Mutating a Nanobody Against a DUF3126 Domain

The target is a DUF3126 domain-containing protein from Alphaproteobacteria, and the sequence used here may represent a single domain of it. Its binding site spans a set of strands bearing Glu37, Glu43, Phe44, Val47 and Asn62, a loop containing Thr64 and Leu66, and an acidic C-terminal stretch from Glu68 to Glu72. Arg29 and Lys32 add positive charge from another loop.

Target sequence: MKMDRITLKKIEVFFRNKFKNKNIKLEGRANKDDSAEVLINDEFIGVIFEDNEDGETCYQFNMTILKEDFEE

Starting nanobody: QVQLQESGGGLVQPGGSLRLSCSASGSDVRIRIMGWYRQALGKQRELVANIASGGLTKYIDSVKGRFTISRDNAKNMVYLQMNSLKPEDTAVYFCNAKIVDYDGPPKTVDYWGQGTQVTVSS

Computed backbone of the complex, before any changes:
């Protein structure tokens, strides 16, 4: 399972159009070529990864929210 | 994997100040929460302060107004400015880093430093 630079750029464009936000960026992970980080204004918000489990390829986005992100 | 190195501990008189620093290295993912915990002799480790990558901070009541936590996300550094120190602040201070591991179902992992001694004594 592998996400190349062309695929990352296409997904980045999808996100930017979907959310109307040009500050969304995907960054590949050097040690994990099946996933990429998603950032807004250089702030990490989640991980996207390639899912091939059913013989079809799709891309899953996960945003994990911790209590420390919103509780004082 | 993630290694944490504290510095800045020492012996100080009551009313004095110290600044603790902690550097994190070896993380393949962004560090979500950085913080400081302390453990006095014969007591359980307790939270002092933490700071999320977005900047939100939390302090225990006994240090509010005296201690300030801050972080530099680009350098993976966290700092604890400790002012108006009291003998009750004497403890080993531990740096903590929390990440989310995305290999399989997402889960949190905590990493700890070796600790730095802070002693407040006349």
């Amino acid at each position: 399972m592998k996400m190349d630079r062309i695929t990352l750029k296409k997904i980045e464009v999808f996100f930017r159009n979907k959310f109307k936000n040009k500050n969304i960026k995907l960054e590949g992970r050097a040690n994990k070529d099946d996933s990429a980080e998603v950032l807004i204004n250089d702030e990490f918000i989640g991980v996207i990864f390639e899912d091939n489990e059913d013989g079809e390829t799709c891309y899953q986005f996960n945003m994990t929210i911790l209590k420390e992100d919103f509780e004082e | 994997q993630v290694q944490l190195q504290e510095s800045g501990g020492g012996l100080v008189q009551p009313g004095g100040s110290l600044r603790l620093s902690c550097s994190a290295s070896g993380s393949d993912v962004r560090i979500r929460i950085m913080g400081w915990y302390r453990q006095a002799l014969g007591k359980q480790r307790e939270l002092v302060a933490n700071i999320a990558s977005g900047g939100l901070t939390k302090y225990i009541d006994s240090v509010k107004g005296r201690f300030t936590i801050s972080r530099d996300n680009a350098k993976n550094m966290v700092y604890l400015q400790m002012n108006s120190l009291k003998p009750e602040d004497t403890a080993v201070y531990f740096c903590n880093a929390k990440i989310v591991d995305y290999d399989g179902p997402p889960k949190t992992v905590d990493y700890w430093g070796q600790g730095t001694q802070v002693t407040v004594s006349s």

Residues are numbered sequentially along each chain, without an antibody numbering scheme. Every structure and every effect on binding described here comes from computation, not experiment.

The starting nanobody uses all three of its binding loops. In CDR1, Arg30 and Arg32 pair with acidic target residues, and Ile33 rests on the target's Leu66 and Glu68. In CDR2, Leu56 and Lys58 meet the target's C-terminal end. In CDR3, Val100 and Tyr102 lie against the loop and strands, while Asp103 pairs with the target's Lys32. This design is the first running best, and each mutant is built from the running best and compared with it.

The first mutant combines R32W in CDR1 with D103E in CDR3, and its predicted binding is weaker. In the starting design, Arg32 packs on the target's Phe44 and Leu66, hydrogen-bonds to the backbone of Thr64 and forms a salt bridge with Asp69. Tryptophan is bulky and cannot form that salt bridge, while glutamate retains the charge of Asp103 but holds it farther out. The mutant has no reliably modelled binding mode, so its contacts are unknown and neither mutation can be singled out. Both are discarded.

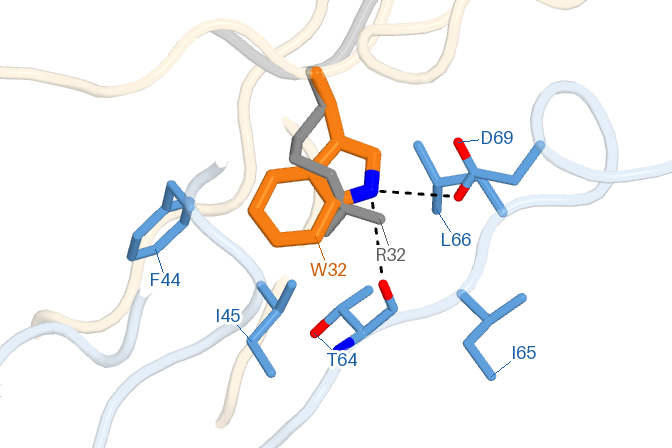
R32W is shown near the target's Phe44, Thr64, Leu66 and Asp69, with the old side chain gray, the new one orange and target residues blue. In every panel, a dashed line is a polar contact in that particular model; the text counts only contacts that most of the models share.

With S53F in CDR2, predicted binding is essentially unchanged. Ser53 has no steady contact with the target, whereas the phenylalanine ring reaches the target's Glu43 and packs against it. An added contact evidently need not bring an added benefit, and serine stays.

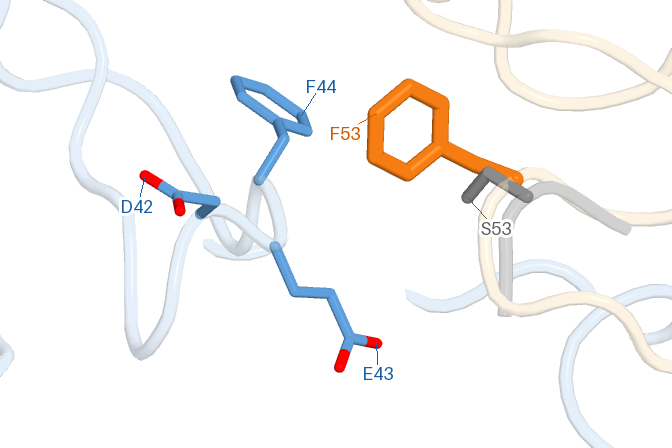
S53F is shown with the target's Asp42, Glu43 and Phe44.

T57S, also in CDR2, leaves predicted binding about where it was. Threonine only grazes the target's Glu72, and serine does the same. The deleted methyl group seems to do little at this fringe of the interface, and the starting design remains the running best.

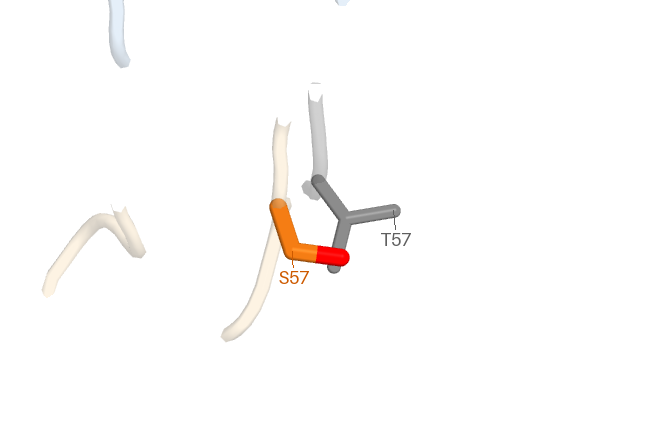
T57S is shown with no target residue close enough to be drawn.

The next mutant pairs R30H with R32Q in CDR1, and predicted binding is stronger. Arg30 had formed salt bridges with the target's Glu27 and Glu37. Histidine gives these up but still packs on Phe44. Gln32 no longer packs on the target's Phe44, yet it keeps the hydrogen bond to the Thr64 backbone and the contact with Leu66, and its neutral amide hydrogen-bonds to Asp69 in place of the salt bridge.

The contacts of CDR3 change too. Tyr102 gains a hydrogen bond to the target's Thr64 backbone, Asp103 gains a salt bridge with the target's Arg29, and Thr108 settles onto the target's Leu66 as Val100 leaves it. Shorter side chains in CDR1 may let CDR3 seat better, although the benefit cannot be divided between the two mutations. This double mutant becomes the running best.

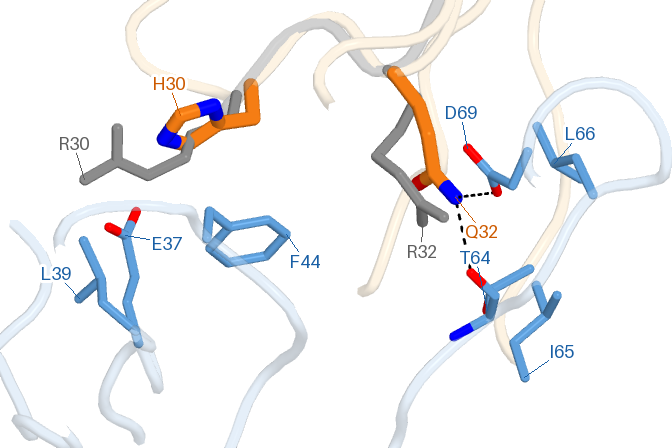
R30H and R32Q are shown with the target's Glu37, Phe44, Thr64, Leu66 and Asp69.

K98P, at the base of CDR3, makes predicted binding much weaker. Lys98 packs on the target's Leu66, which proline hardly reaches. Although Ile33 picks up a contact with the target's Asp69, Tyr102 loses its hydrogen bond to the Thr64 backbone and Thr108 comes away from Leu66. Proline restricts the backbone and lacks an amide hydrogen, so it may disturb the whole loop. The mutation is dropped.

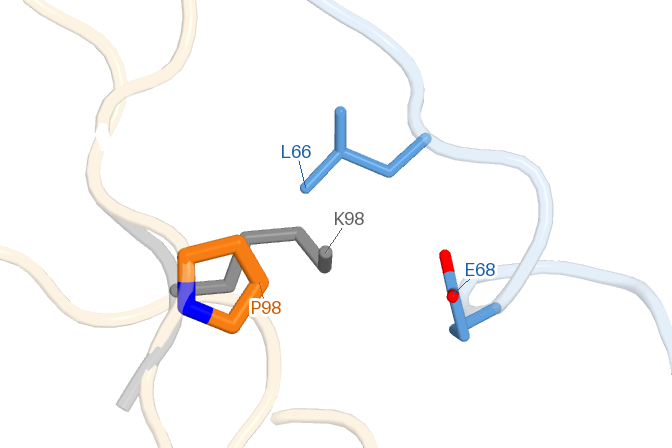
K98P is shown with the target's Leu66 and Glu68.

For K98M, predicted binding is also much weaker. Methionine is long and flexible and might be expected to replace lysine against the target's Leu66, but no dependable model of the complex emerges. Both replacements remove a positive charge near the target's acidic Glu68, which suggests that the charge matters. The contacts show no salt bridge there, so this remains an inference. Lys98 is retained.

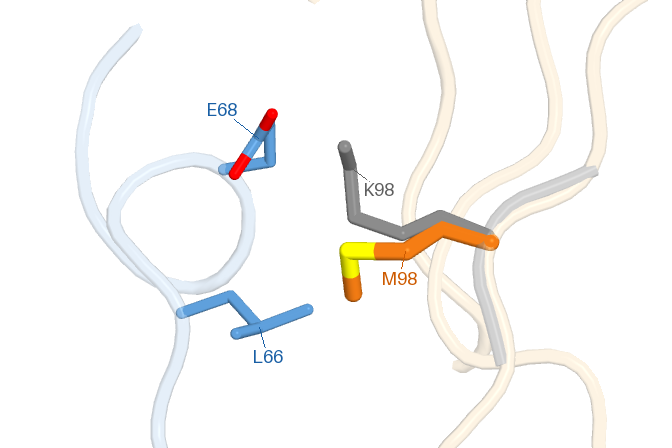
K98M, laid onto the earlier design's pose, is shown with the target's Leu66 and Glu68.

Combining Q32R in CDR1 with V100S in CDR3 gives weaker predicted binding. The restored arginine keeps glutamine's contacts with the target's Thr64 and Leu66 and regains the salt bridge to Asp69, while His30 gains packing on Glu37. Serine, however, makes only faint contact with the target's Thr64, where valine had packed. The lost packing, the returning arginine or both could be responsible, and neither mutation is kept.

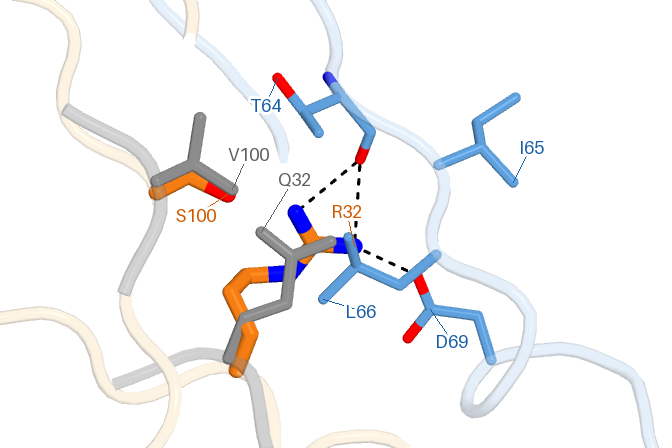
Q32R and V100S are shown with the target's Thr64, Ile65, Leu66 and Asp69.

V100I alone produces no appreciable change in predicted binding. Isoleucine preserves valine's packing on the target's Thr64 and extends to Leu66, and Gln32 gains packing on Asp69. The position appears to accept either branched hydrophobic side chain without rewarding the extra carbon. Valine stays.

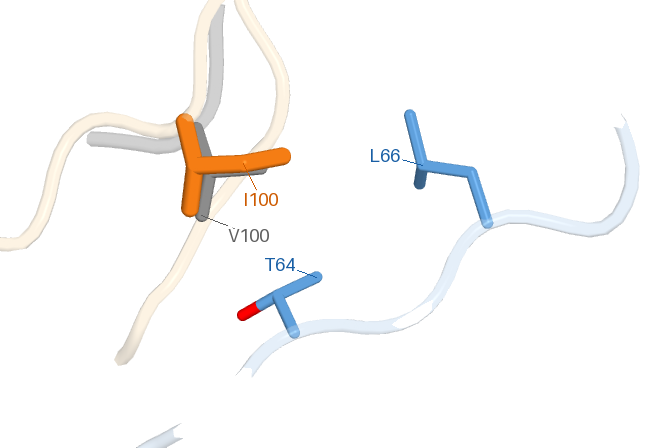
V100I is shown with the target's Thr64 and Leu66.

Predicted binding is far weaker with I33H in CDR1. In the running best, Ile33 packs against the target's Glu68, close to Leu66. The histidine mutant cannot be placed on the target with confidence, so there are no new contacts to inspect. A flat, polar ring may fit poorly in a space suited to a branched aliphatic group, and isoleucine is retained.

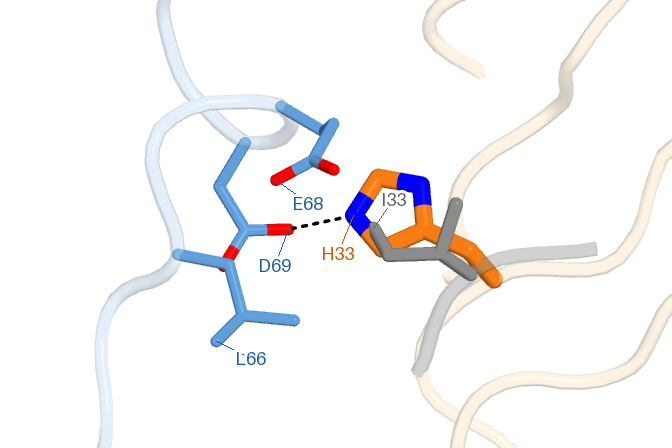
I33H is shown with the target's Leu66, Glu68 and Asp69.

A52V and L56R, made together in CDR2, weaken predicted binding. Position 52 only brushes the target's Glu68 and Asp69, whether it holds alanine or valine. Leu56 packs along the target's Phe70, Glu71 and Glu72, and arginine exchanges that packing for hydrogen bonds to the backbone of Glu68 and Glu71. Thr108 also loses its contact with the target's Leu66. Arginine forms no salt bridge despite the acidic surroundings, and the lost leucine packing is a plausible cost, though A52V may contribute. Both mutations are rejected.

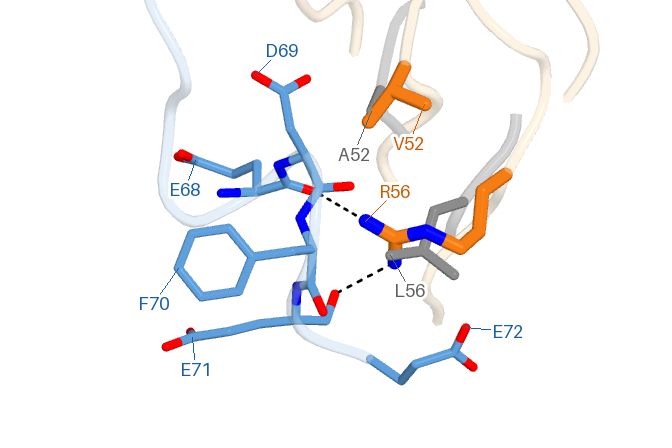
L56R and A52V are shown with the target's residues Glu68 through Glu72.

The mutant carrying S53A in CDR2 and V100P in CDR3 also has weaker predicted binding. Alanine, like serine, scarcely touches the target's Glu43. Proline packs on the target's Thr64 as valine did, and Lys98 gains a contact with Glu68. These contacts do not explain the result. Proline may constrain CDR3 unfavorably, but the two mutations are not tested separately, and the running best stands.

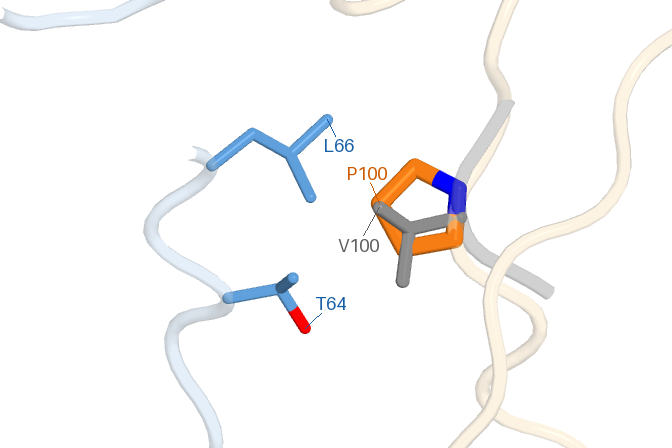
V100P is shown with the target's Thr64 and Leu66.

With D28W in CDR1 and G54N in CDR2, predicted binding stays about the same. Asp28 lightly touches the target's Ala30 and Glu37, and the much larger tryptophan does no more than skim Arg29 and Glu37. Gly54 has only marginal contact with the target's Glu43, whereas asparagine hydrogen-bonds to the backbone of Asp69. Gln32 also gains packing on that aspartate. The mutations may each matter little or may offset one another, and neither is carried forward.

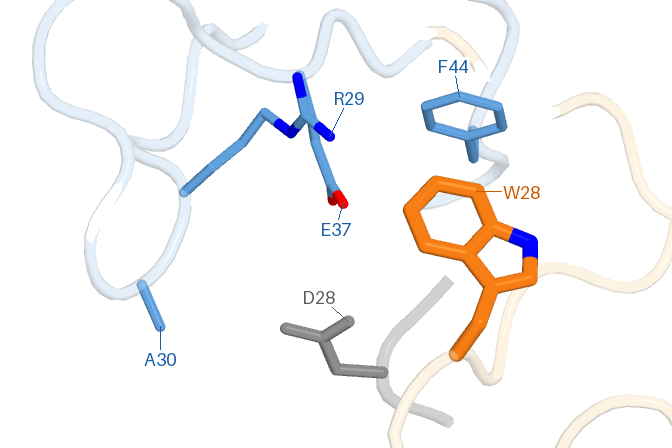
D28W is shown with the target's Arg29, Ala30, Glu37 and Phe44.

Y102T in CDR3 results in weaker predicted binding. Tyr102 spreads across the target's Phe44, Val47, Phe49 and Asn62 and hydrogen-bonds to the backbone of Thr64. Threonine also has a hydroxyl group, but it is much shorter and makes only glancing contacts with the target's Arg29, Val47 and Asn62. This largely hydrophobic patch appears to need a broad side chain to cover it, so tyrosine stays.

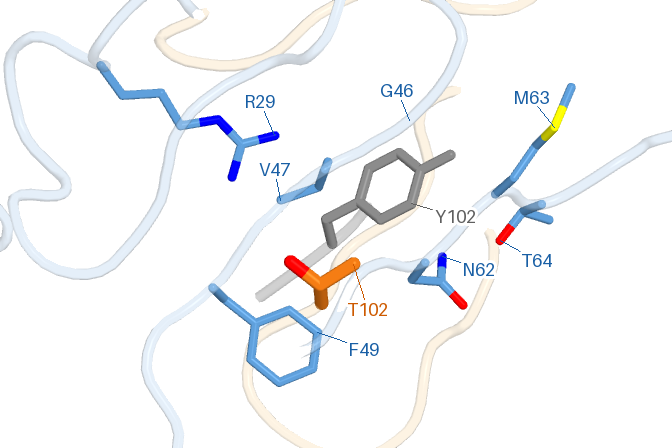
Y102T is shown with the target's Arg29, Val47, Phe49, Asn62 and Thr64.

P106I, farther along CDR3, strengthens predicted binding. Proline and isoleucine both pack on the target's Asn62, so no new partner accounts for the gain. Isoleucine may fit that surface more closely, or removing a proline may allow the loop to relax. The mutation joins R30H and R32Q in the running best.

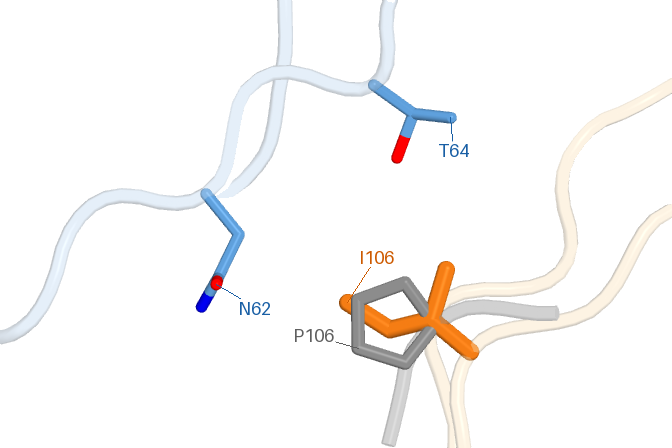
P106I is shown with the target's Asn62 and Thr64.

When L56V is introduced into CDR2, predicted binding is weaker. Valine still packs on the target's Phe70 and Glu72, but it touches Asp69 in place of Glu71. Being shorter than leucine and branched closer to the backbone, it probably fills the space along this stretch less well. Leu56 is kept.

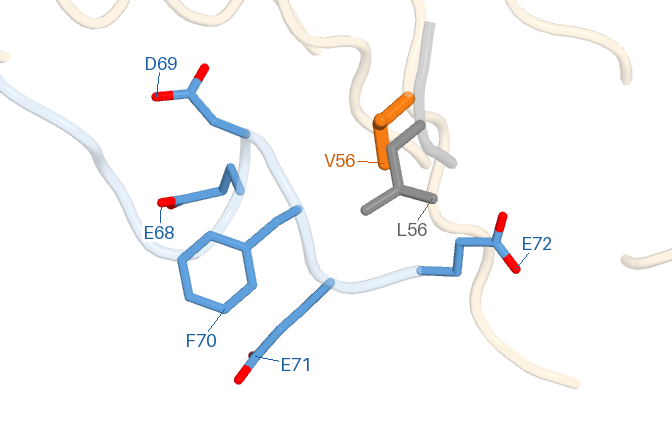
L56V is shown with the target's residues Glu68 through Glu72.

S53I in CDR2 gives stronger predicted binding. In the current running best, Ser53 hydrogen-bonds to the target's Glu43, and isoleucine replaces that bond with packing on the same residue. Glutamate has a nonpolar stem beneath its charged tip, and covering it may be worth more than a hydrogen bond that competes with water. Phenylalanine also packed here without benefit, so shape may matter, although that mutation was made in a different background. S53I is added to the running best.

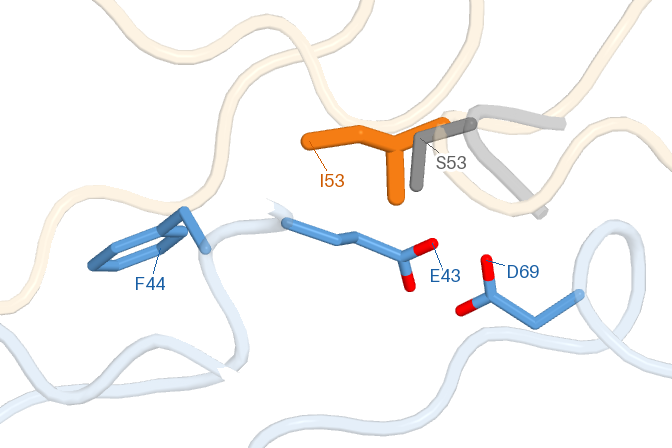
S53I is shown with the target's Glu43, Phe44 and Asp69.

With L56Y in CDR2, predicted binding is weaker. Tyrosine retains leucine's contacts with the target's Phe70, Glu71 and Glu72, adds packing on Asp69 and hydrogen-bonds to the backbone of Phe70 and Glu72. The richer set of contacts does not account for the outcome. Since both a smaller and a larger side chain fare worse, leucine may simply match this space best, and it stays.

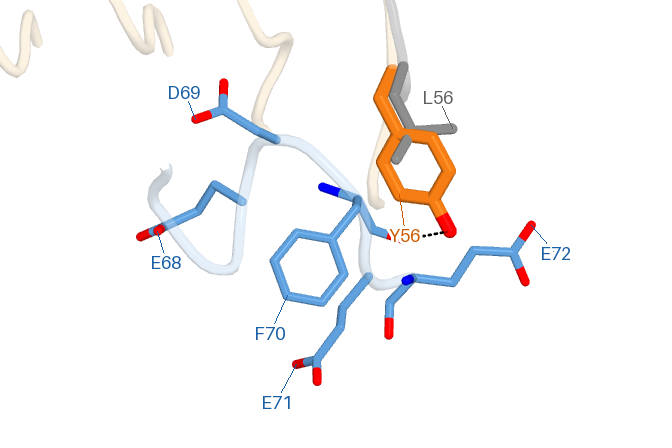
L56Y is shown with the target's residues Glu68 through Glu72.

I33V in CDR1 has little effect on predicted binding. Ile33 now packs on the target's Leu66 and Glu68, while valine reaches only Glu68, and Gln32 loses its packing on Asp69. Compared with the histidine result, this suggests that the position tolerates a smaller side chain of the same branched, nonpolar kind. With no gain from the change, isoleucine remains.

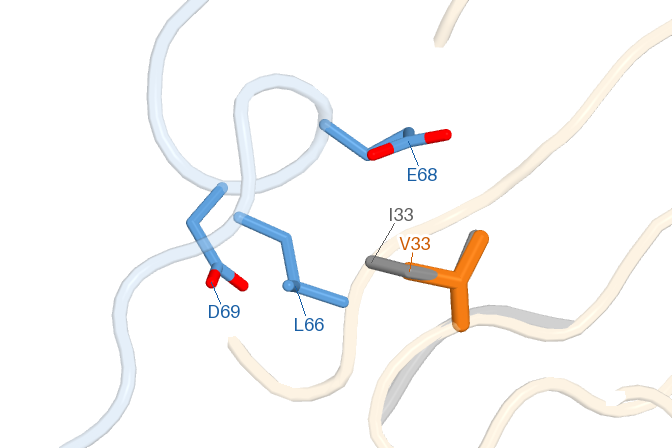
I33V is shown with the target's Leu66, Glu68 and Asp69.

The best design overall carries R30H, R32Q, S53I and P106I. Its interface is modelled with confidence, and its predicted binding is much stronger than that of the starting nanobody.

Final nanobody: QVQLQESGGGLVQPGGSLRLSCSASGSDVHIQIMGWYRQALGKQRELVANIAIGGLTKYIDSVKGRFTISRDNAKNMVYLQMNSLKPEDTAVYFCNAKIVDYDGPIKTVDYWGQGTQVTVSS

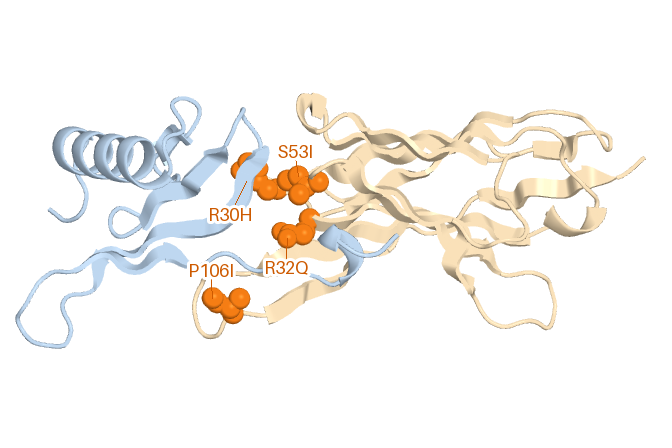
The final complex is shown with the target pale blue, the nanobody pale orange and the side chains that differ from the start as orange spheres.

Against this target, the predictions favor a binder that covers the strand surface and surrounds the loop at Thr64 and Leu66. In CDR3, that means a large aromatic side chain, Tyr102, over the target's Phe44, Val47 and Phe49, with hydrogen bonding to Thr64. It also means lysine at 98 against the target's Leu66, valine or isoleucine at 100 against Thr64, and isoleucine at 106 against Asn62. The binder's Asp103 supplies a negative charge for the target's Arg29 and Lys32, although its contribution is not isolated.

In CDR1, the favored pair is His30 and Gln32, which hydrogen-bond to the target's Glu37 and Asp69 respectively in the final model, alongside isoleucine or valine at 33. In CDR2, the predictions favor isoleucine at 53 against the target's Glu43 and leucine at 56 along Phe70 to Glu72, with Lys58 also resting on Glu72.

The predictions argue against replacing Lys98 with proline or methionine, placing histidine at 33, shrinking Tyr102 to threonine, or exchanging Leu56 for valine or tyrosine. Although the site is acidic, the mutants that introduce arginine at 32 or 56, each with a second mutation, also fare worse. Well-fitted aliphatic side chains and neutral hydrogen-bonding groups are the more promising choices in these models, and extra contacts alone are a poor guide to stronger predicted binding.